# Design review: a nanobody against an MmcQ/YjbR family DNA-binding protein

The target is an MmcQ/YjbR family DNA-binding protein from Propionibacteriales, possibly one domain of a longer protein.

Target sequence: MSDSAPSTTELIMDLLARVRRICHSLPEVTERGDDTIAFSVHGRGFAVFWPDWFSDPRPSVWCKAPPGVQEELIEADPERFFRPAWHSRFGWIGVRLEPPPAPDDWSELTAMLETAYRLVAPKKLTRQPPPRE

Starting nanobody: QVQLQESGGGLVQAGGSLRLSCTYSGQTFTILDLGWFRQAPGKERETVATIRTRDGSTQYADAVKGRFTISRDNAKDTVYLEMNSLKPEDTAVYYCASVARDSSDIYYRNWGQGTQVTVSS

Computed backbone of the complex, before any changes:
């Protein structure tokens, strides 16, 4: 069979693996779910990976955002950022992952996931994070 | 976490009808959406129909509009898929799924184990 382009399943698996790597680099993160993977710290959720959504079949990450950031991001780039279902009125932001993010977009998503984590994590985990190196 | 069990699959002739059922159970959660999905051999899993518990609104894949109906019976904790005018292309394993919120205030989707629907020509 052809190996010219990855299947939709292969793309989603690669995207999820990268999101997992980012989230699990943060202290005491746990995950749950089947294909929709929810990330939390001490029972408080901060991000969810969605392989698809009914009205938009593109994979995405939904994460908590600071006050005012949801509107700002959507205004700046509505092709990448959107109001996710259920979470929108609680300040969450949706980030589309198709087309696959460029390296700078991954750096931005990494920072967004770190911020989402810090918004819900216990203060002792966020006051003096361990050195990365 | 939400537990889901499908039933009602089987072999049916093209043009025929079938009703799938999915019972859902579990402790201490709020179900937001319920849906039916399917996966045919060699294909990706696709959405068939969803129903929102808040207001009963439904969505359908284009391929099944006018032929399939999703509905919910809260008294029986059951969601249904009524399938009419079945085509061989509808042959697939049909999965029930829920989107639920648990006590950690996080939303996620859970799957049943699936039920086979085979439509012969």
């Amino acid at each position: 069979m052809s190996d010219s382009a990855p299947s939709t399943t292969e793309l989603i698996m690669d995207l999820l693996a990268r999101v997992r790597r980012i989230c699990h680099s943060l202290p005491e993160v746990t995950e749950r779910g089947d294909d929709t993977i929810a990330f939390s710290v001490h029972g408080r959720g901060f991000a969810v990976f969605w392989p698809d959504w009914f009205s938009d079949p593109r994979p995405s990450v939904w994460c908590k955002a600071p006050p005012g950031v949801q509107e700002e991001l959507i205004e700046a780039d509505p092709e990448r950022f959107f109001r996710p279902a259920w979470h929108s009125r609680f300040g969450w932001i949706g980030v589309r992952l198709e087309p696959p993010p460029a390296p700078d977009d991954w750096s931005e998503l990494t920072a967004m996931l770190e911020t989402a984590y810090r918004l819900v994590a216990p203060k002792k985990l966020t006051r003096q994070p361990p050195p990365r190196e | 976490q939400v537990q889901l069990q499908e039933s009602g699959g089987g072999l049916v002739q093209a043009g025929g009808s079938l009703r799938l059922s999915c019972t859902y159970s579990g402790q201490t959660f709020t179900i937001l959406d319920l849906g039916w999905f399917r996966q045919a051999p060699g294909k990706e899993r696709e959405t068939v129909a969803t129903i929102r518990t808040r207001d009963g609104s439904t969505q359908y894949a284009d391929a099944v509009k006018g032929r399939f109906t999703i509905s919910r019976d809260n008294a029986k904790d059951t969601v249904y898929l009524e399938m009419n005018s079945l085509k061989p292309e509808d042959t697939a394993v049909y999965y029930c799924a829920s989107v639920a919120r648990d006590s950690s205030d996080i939303y996620y989707r859970n799957w049943g184990q699936g039920t086979q629907v085979t439509v012969s020509s």

Both the structures and the binding outcomes below are computed from predicted interfaces; nothing here has been measured. Nanobody residues are numbered sequentially along the chain shown, and "the parent" always means the best design so far.

1. The first mutant carries one CDR3 edit, Y108M, and is predicted to improve binding over the starting design. In the parent, the binder's Y108 hydrogen-bonds to R32 of the target and packs against it. M108 gives up that hydrogen bond but lies against both R32 and A38, while the backbone of the neighboring R109 gains a hydrogen bond to T36. A plausible reading is that a flexible, nonpolar side chain suits the patch beside A38 better than a tyrosine does. M108 is carried forward.

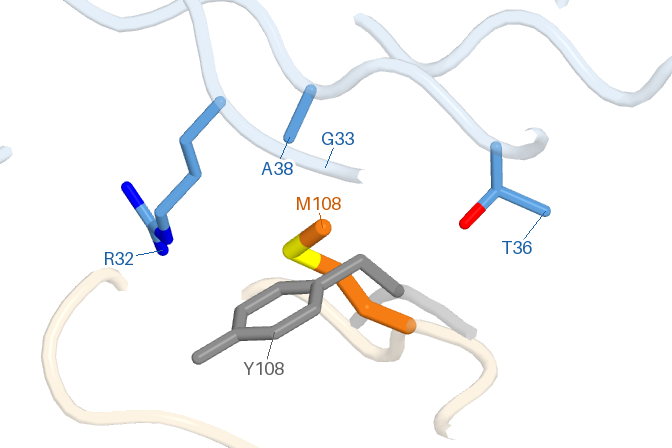
Close-up of Y108M, with the old side chain in gray, the new one in orange and target residues R32, G33, T36 and A38 in blue. Here and below, any dashes link polar atoms that lie close in one sampled model; the text goes by what most predictions agree on, which may be fewer bonds.

2. The next mutant revisits the same position with M108H, and this edit is expected to reduce affinity sharply. The parent's M108 rests on target residues R32 and A38. With histidine there, the model no longer settles on a trustworthy placement, so no new contacts can be read. Histidine is polar and can carry positive charge, which may make it a poor neighbor for the positively charged R32. The parent keeps M108.

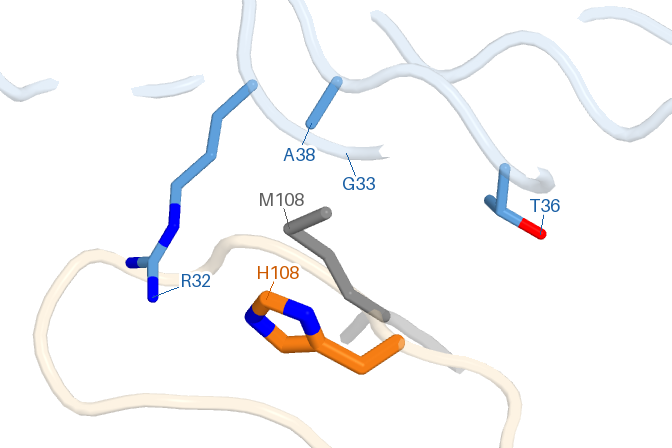
Close-up of M108H near target residues R32, G33, T36 and A38.

3. This mutant pairs L32Y in CDR1 with I106L in CDR3, and its predicted binding is about level with the parent's. Y32 packs against the target's W86, just as L32 does. L106 likewise keeps all of I106's partners: A38, G45, V48 and W92. The unedited M108 also picks up contact with I37. Leucine and isoleucine are similar in size and both nonpolar, which fits the preserved contacts at 106. With no gain to bank, neither edit is carried forward.

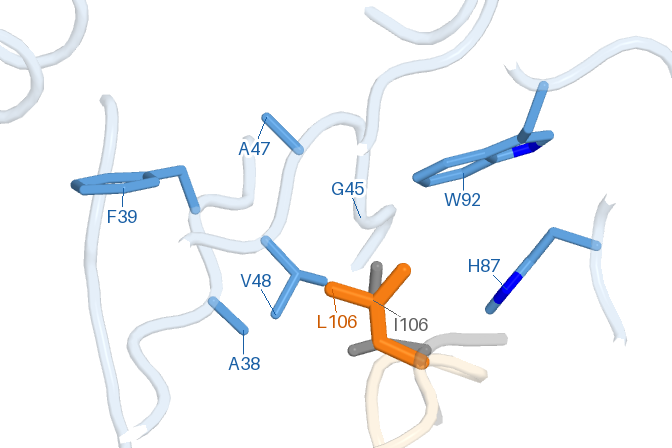
Close-up of I106L among target residues A38, F39, G45, A47, V48, H87 and W92.

4. Four edits arrive together here: T50V in CDR2, and V99M, I106R and R109G in CDR3. The mutant underperforms the parent by a wide margin in silico. In the parent, T50 packs on F54 of the target, V99 on W50, F54 and W86, and I106 on A38, G45, V48 and W92. R109 forms salt bridges with D35 and D52, packs on T36 and W50, and hydrogen-bonds to T36 through its backbone. None of the replacements is placed reliably. The set removes positive charge beside target acids and adds it to a largely nonpolar patch, a likely source of trouble, but the four effects cannot be separated. The parent stands.

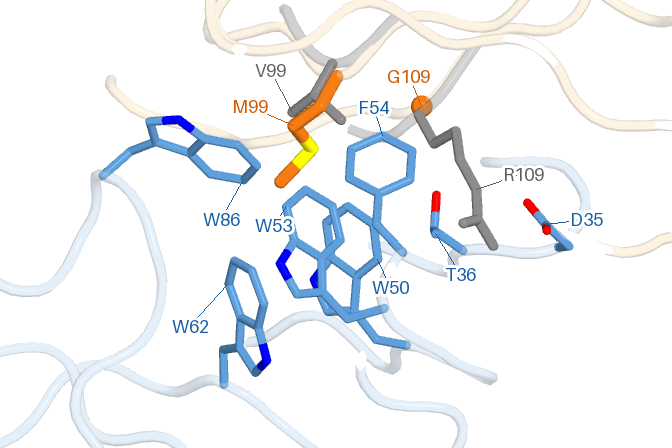
Close-up of R109G and V99M, with the mutant laid onto the parent's pose, near target residues D35, T36, W50, W53, F54, W62 and W86.

5. Y107F, a single edit in CDR3, leaves predicted affinity essentially unchanged. Y107 packs against W86 and H87 of the target, and F107 does the same. The only chemical difference is the tyrosine's hydroxyl, and in this parent it makes no recorded hydrogen bond to the target. That would explain why its removal costs little here. The parent retains Y107.

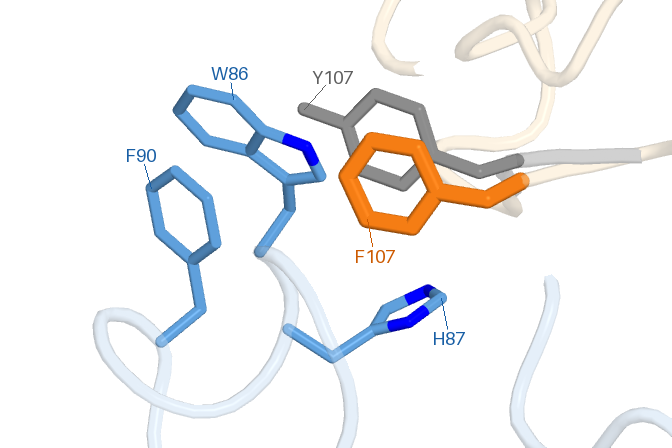
Close-up of Y107F beside target residues W86, H87 and F90.

6. Two CDR3 edits, S104L and Y107R, are combined in this mutant, which is predicted to impair binding severely. The parent's S104 uses its side chain to hydrogen-bond to R32 and to the backbone of G43, while Y107 packs on W86 and H87. After the edits, the model offers no dependable position for either new residue. Leucine's side chain cannot form hydrogen bonds, so S104's polar contacts could not be replaced in kind. Arginine also changes the character of position 107, and the pair does not show which edit does more harm. Both are dropped.

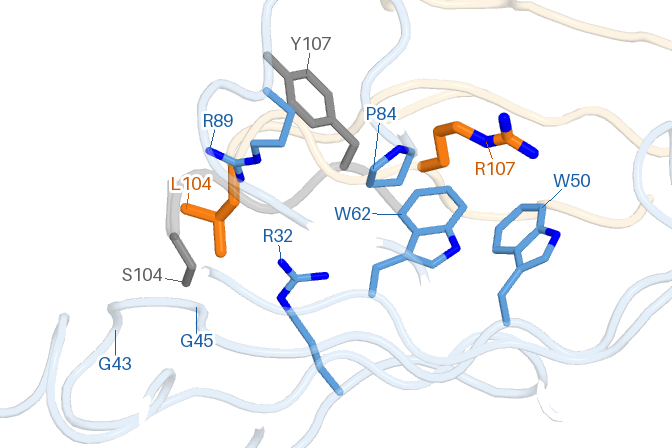
Close-up of Y107R and S104L near target residues R32, G43, G45, W50, W62, P84 and R89.

7. This mutant combines Q59N in CDR2 with D102R, D105Q and I106L in CDR3, and it is expected to bind far more weakly than the parent. Before the edits, D102 forms a salt bridge with the target's R32, and I106 packs on A38, G45, V48 and W92. Q59 only grazes S55, and D105 only grazes H87. The mutant's interface cannot be placed with confidence. D102R sets positive charge where a negative one had paired with R32, so repulsion is a reasonable suspect, though not an isolated cause. All four edits are discarded.

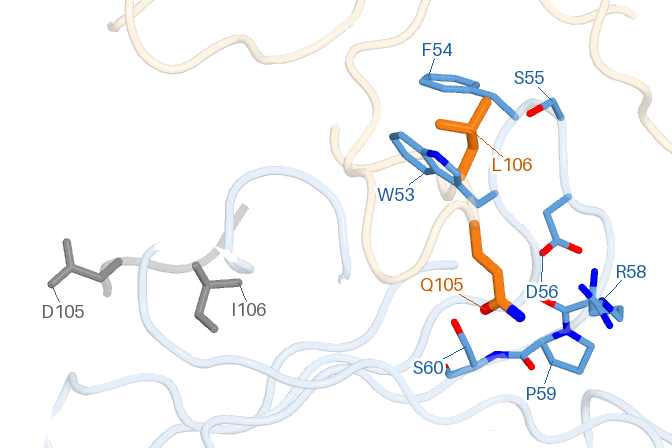
Close-up of I106L and D105Q, with the mutant laid onto the parent's pose and target residues W53, F54, S55, D56, R58, P59 and S60 drawn.

8. R54S, a lone edit in CDR2, produces no meaningful change in predicted binding. R54 has no lasting contact with the target in the parent, and S54 has none either. Arginine is long and charged while serine is small and neutral, yet the swap hardly registers, consistent with a position that sits outside the working interface. R54 stays in the parent.

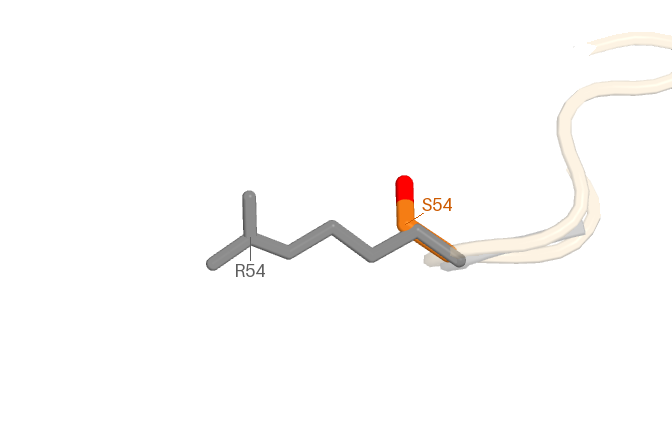
Close-up of R54S, with the old binder laid onto the new pose and no target residue close enough to be drawn.

9. V99A and D105E, both in CDR3, are made together, and the mutant outperforms the parent in silico. V99 packs on W50, F54 and W86 of the target; the smaller A99 contacts W50, W53 and F54. D105 had little more than a brush with H87, whereas E105 forms a salt bridge with K64 and packs on W92. Glutamate's extra length may be what lets it reach K64. Around these edits, Y107 gains V48 and W92, and I106 gains S40 but loses A38 and G45. The D102 salt bridge with R32 also disappears. The gain belongs to the pair, and both edits enter the new parent.

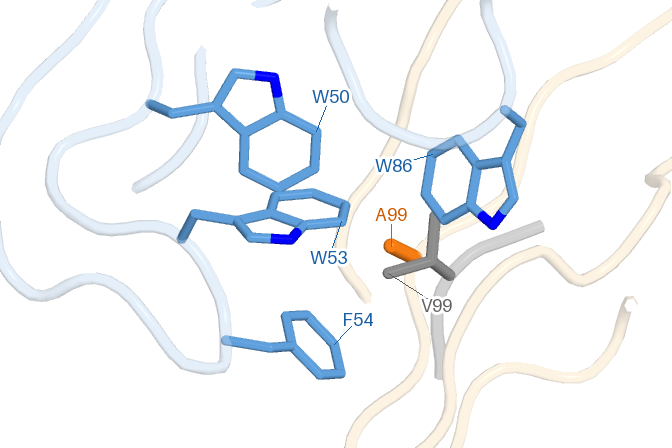
Close-up of V99A near target residues W50, W53, F54 and W86.

10. Y107F is tested again, now in the new parent, and this time it is predicted to impair binding. Y107 here packs on V48, W62, H87 and W92 and hydrogen-bonds to H87. F107 is left packing on W86. I106 gains contacts with G45, V48 and W92 but loses S40, and E105 no longer packs on W92. Phenylalanine lacks the hydroxyl needed for the tyrosine's hydrogen bond, which may account for part of the loss in this setting. Y107 is retained.

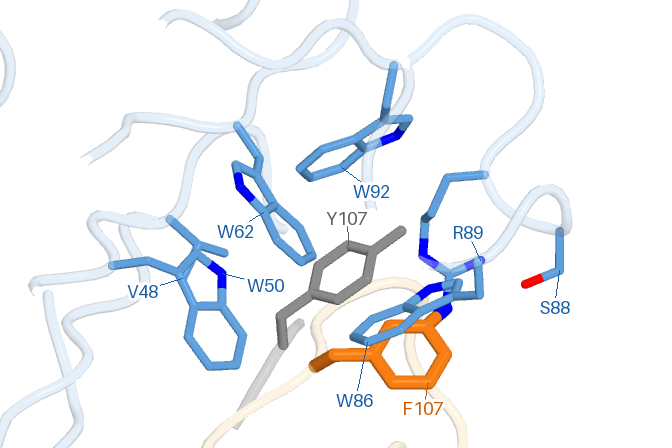
Close-up of Y107F among target residues V48, W50, W62, W86, S88, R89 and W92.

11. The edits here are D33P in CDR1, T50I in CDR2, and A99P and S104R in CDR3; together they are expected to reduce affinity drastically. D33 of the parent packs on W53, F54 and W86 and hydrogen-bonds to W86. T50 packs on F54, A99 packs on W50, W53 and F54, and S104 shares a backbone-to-backbone hydrogen bond with G45. No replacement has a credible modelled position. Proline restricts the backbone, so two prolines may disturb the loops that present these contacts, but the combination hides each edit's share. The parent is unchanged.

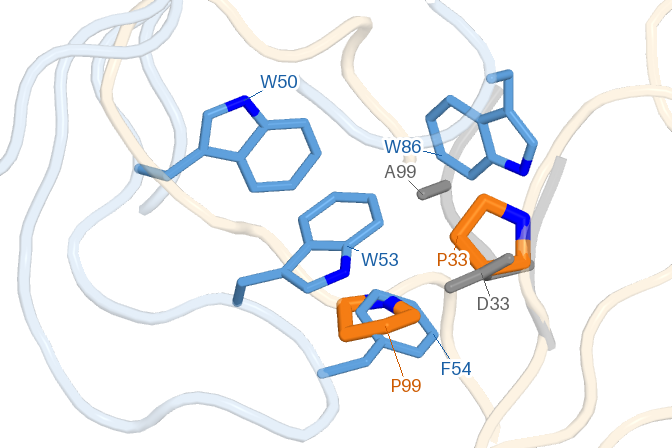
Close-up of D33P and A99P, with the mutant laid onto the parent's pose, near target residues W50, W53, F54 and W86.

12. F29W, a single CDR1 edit, underperforms the parent in silico. F29 merely skims R32 of the target, and W29 has no steady contact at all. The larger differences lie elsewhere: S104 loses its backbone hydrogen bond with G45, and E105 loses both the K64 salt bridge and its packing on W92. In exchange, D102 regains a salt bridge with R32, while E44 packs on T8 and its side chain hydrogen-bonds to the backbone of T9. The bulkier tryptophan may shift the binder slightly, but direct contacts at position 29 do not explain the result. F29 remains.

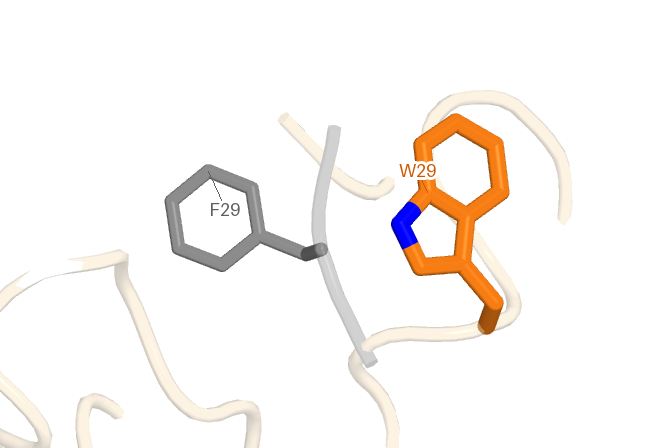
Close-up of F29W, with the old binder laid onto the new pose and no target residue close enough to be drawn.

13. D33E in CDR1 is joined by E105D in CDR3, and the double mutant is predicted to bind less well than the parent. D33 packs on W53, F54 and W86 and hydrogen-bonds to W86; E33 keeps only the packing on F54. At 105, the shorter acid loses the K64 salt bridge and the W92 packing, leaving a faint touch on H87. D102 and S104 gain polar contacts with R32, yet these do not rescue the prediction. Both edits preserve negative charge, so side-chain length is the likelier issue, though its cost cannot be assigned to one site. Neither edit is kept.

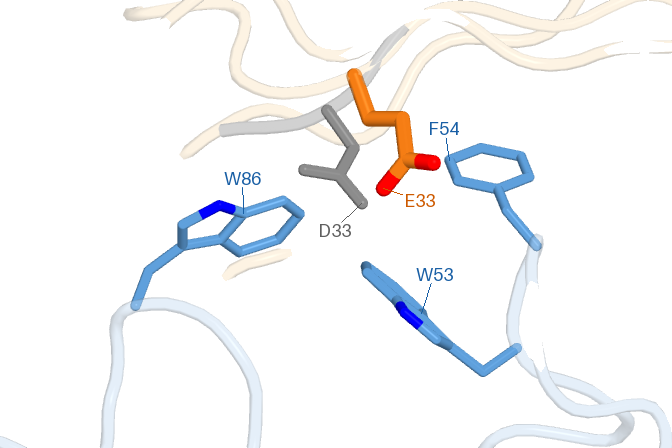
Close-up of D33E near target residues W53, F54 and W86.

14. F29I in CDR1 and S98F in CDR3 form the next pair, for which a steep loss of affinity is expected. In the parent, F29 makes only marginal contact with R32, and S98 only marginal contact with F54. The model finds no convincing arrangement for the mutant. Such light contacts do not explain so large a drop. The added aromatic bulk at 98 may be hard to accommodate, but F29I is present too, so the cause stays open. The parent holds.

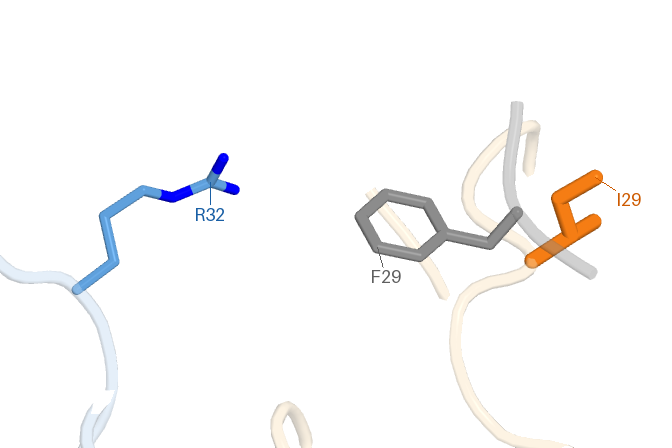
Close-up of F29I, with the mutant laid onto the parent's pose and target residue R32 drawn.

15. This mutant brings together R52S in CDR2 and A99V, E105G and M108T in CDR3, and it is predicted to impair binding. V99 packs on W50 and W86, giving up A99's contacts with W53 and F54. G105 has no side chain to maintain the K64 salt bridge or the W92 packing, a plausible contributor to the loss. T108 only skims R32, T36 and A38, where M108 packed on R32, and S52 loses R52's slight touch on A85 and W86. D102 regains its R32 salt bridge, but T47 and Q59 lose hydrogen bonds to the F54 backbone and to S55. The effects are not separable, and all four edits are left behind.

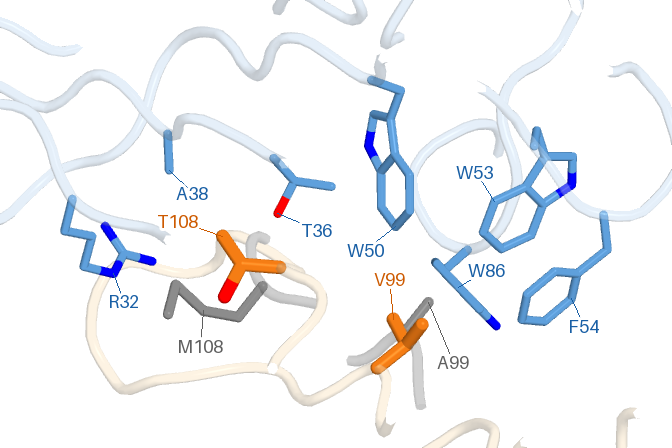
Close-up of A99V and M108T near target residues R32, T36, A38, W50, W53, F54 and W86.

16. L32V and D33T in CDR1 are combined with S98P and E105D in CDR3, and predicted affinity falls heavily. The parent's L32 packs on W86, D33 packs on W53, F54 and W86 with a hydrogen bond to W86, and E105 pairs with K64 and packs on W92. S98 barely meets F54. The mutant has no reliably modelled interface to compare. Threonine removes the negative charge at 33, which may matter, but three other edits accompany it. The parent is retained.

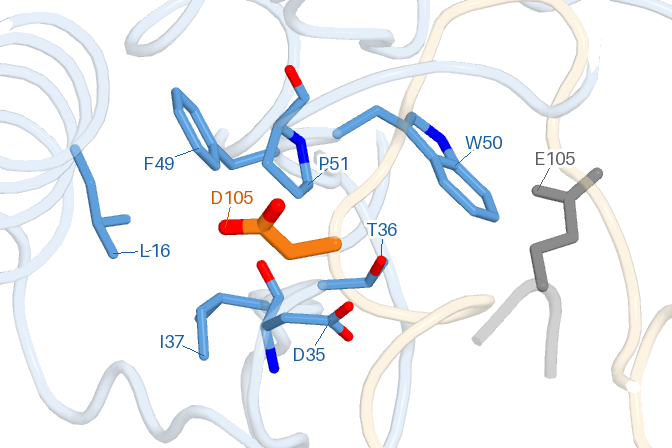
Close-up of E105D, with the mutant laid onto the parent's pose and target residues L16, D35, T36, I37, F49, W50 and P51 drawn.

17. R54S in CDR2 joins S98I, E105D and Y107F in CDR3, and the combined mutant is predicted to improve binding over the parent. F107 loses the tyrosine's hydrogen bond to H87 but packs on V48, W50, W62 and W92. D105 gives up the K64 salt bridge yet still packs on W92. I98, like S98, only grazes F54, and S54 has no steady contact. Nearby, D33 gains a hydrogen bond to W53 and A97 gains packing on F54, while M108 no longer packs on R32. An aromatic, nonpolar side chain at 107 suits this tryptophan-rich surface, a likely but unisolated part of the gain. All four edits are carried forward.

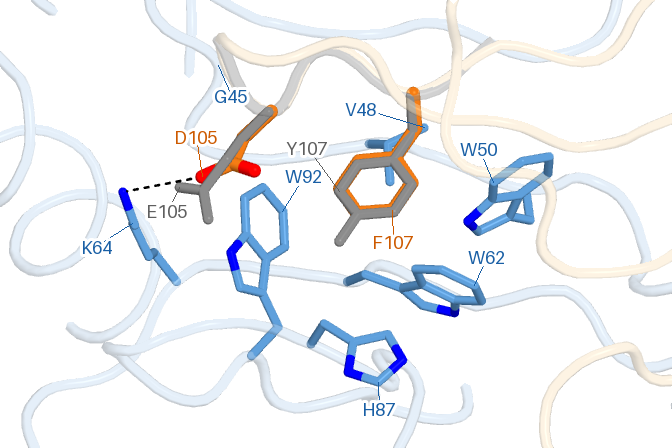
Close-up of Y107F and E105D near target residues G45, V48, W50, W62, K64, H87 and W92.

The last mutant is the best design overall, predicted to bind far better than the starting nanobody. It differs from the start by R54S, S98I, V99A, Y107F and Y108M; position 105 has returned to its original aspartate.

Final nanobody: QVQLQESGGGLVQAGGSLRLSCTYSGQTFTILDLGWFRQAPGKERETVATIRTSDGSTQYADAVKGRFTISRDNAKDTVYLEMNSLKPEDTAVYYCAIAARDSSDIFMRNWGQGTQVTVSS

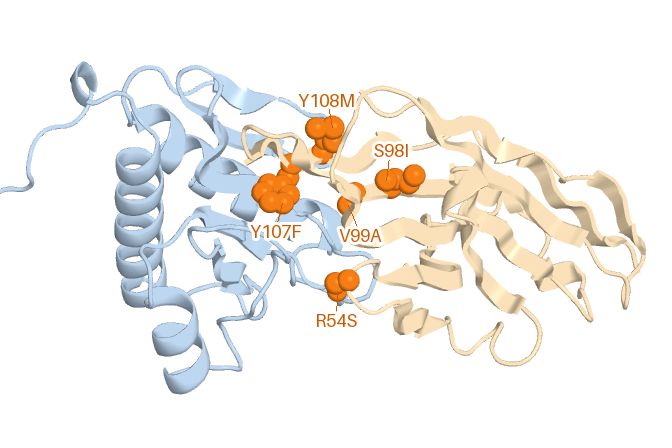
The whole final complex, with the target in pale blue, the binder in pale orange and the side chains that differ from the start as orange spheres.

What this target wants, as far as the predictions go, is a binder that covers its aromatic surface and meets its charges selectively. In the final model, L32, A99 and F107 pack across W50, W53, F54, W62 and W86, with F107 also reaching V48 and W92. The predictions favor a small nonpolar residue at 99 and an aromatic one at 107. Tyrosine or phenylalanine can serve at 107, depending on the surrounding residues, whereas arginine appears only in a failing pair.

At 108, methionine is the best supported choice, having beaten tyrosine and histidine in single edits. Isoleucine or leucine appears acceptable at 106; arginine there is a risk, though it was tried only in company. Keep R109 facing D35 and D52, and D33 near W53 and F54. Every mutant that replaced either residue fared worse, but always with other edits present.

An acid at 105 is favored, but the K64 salt bridge is not essential: the best design packs D105 on W92 without it. The D102 salt bridge with R32 is similarly dispensable, although reversing that charge is unwise. S104 is worth keeping for its backbone hydrogen bond with G45.

Avoid prolines in the contact loops and a tryptophan at 29. Position 54 tolerates serine, and isoleucine at 98 is compatible with the best design, though its own contribution is unknown. Above all, judge a contact by the whole interface around it: the same Y107F edit was neutral, then harmful, then part of a predicted improvement.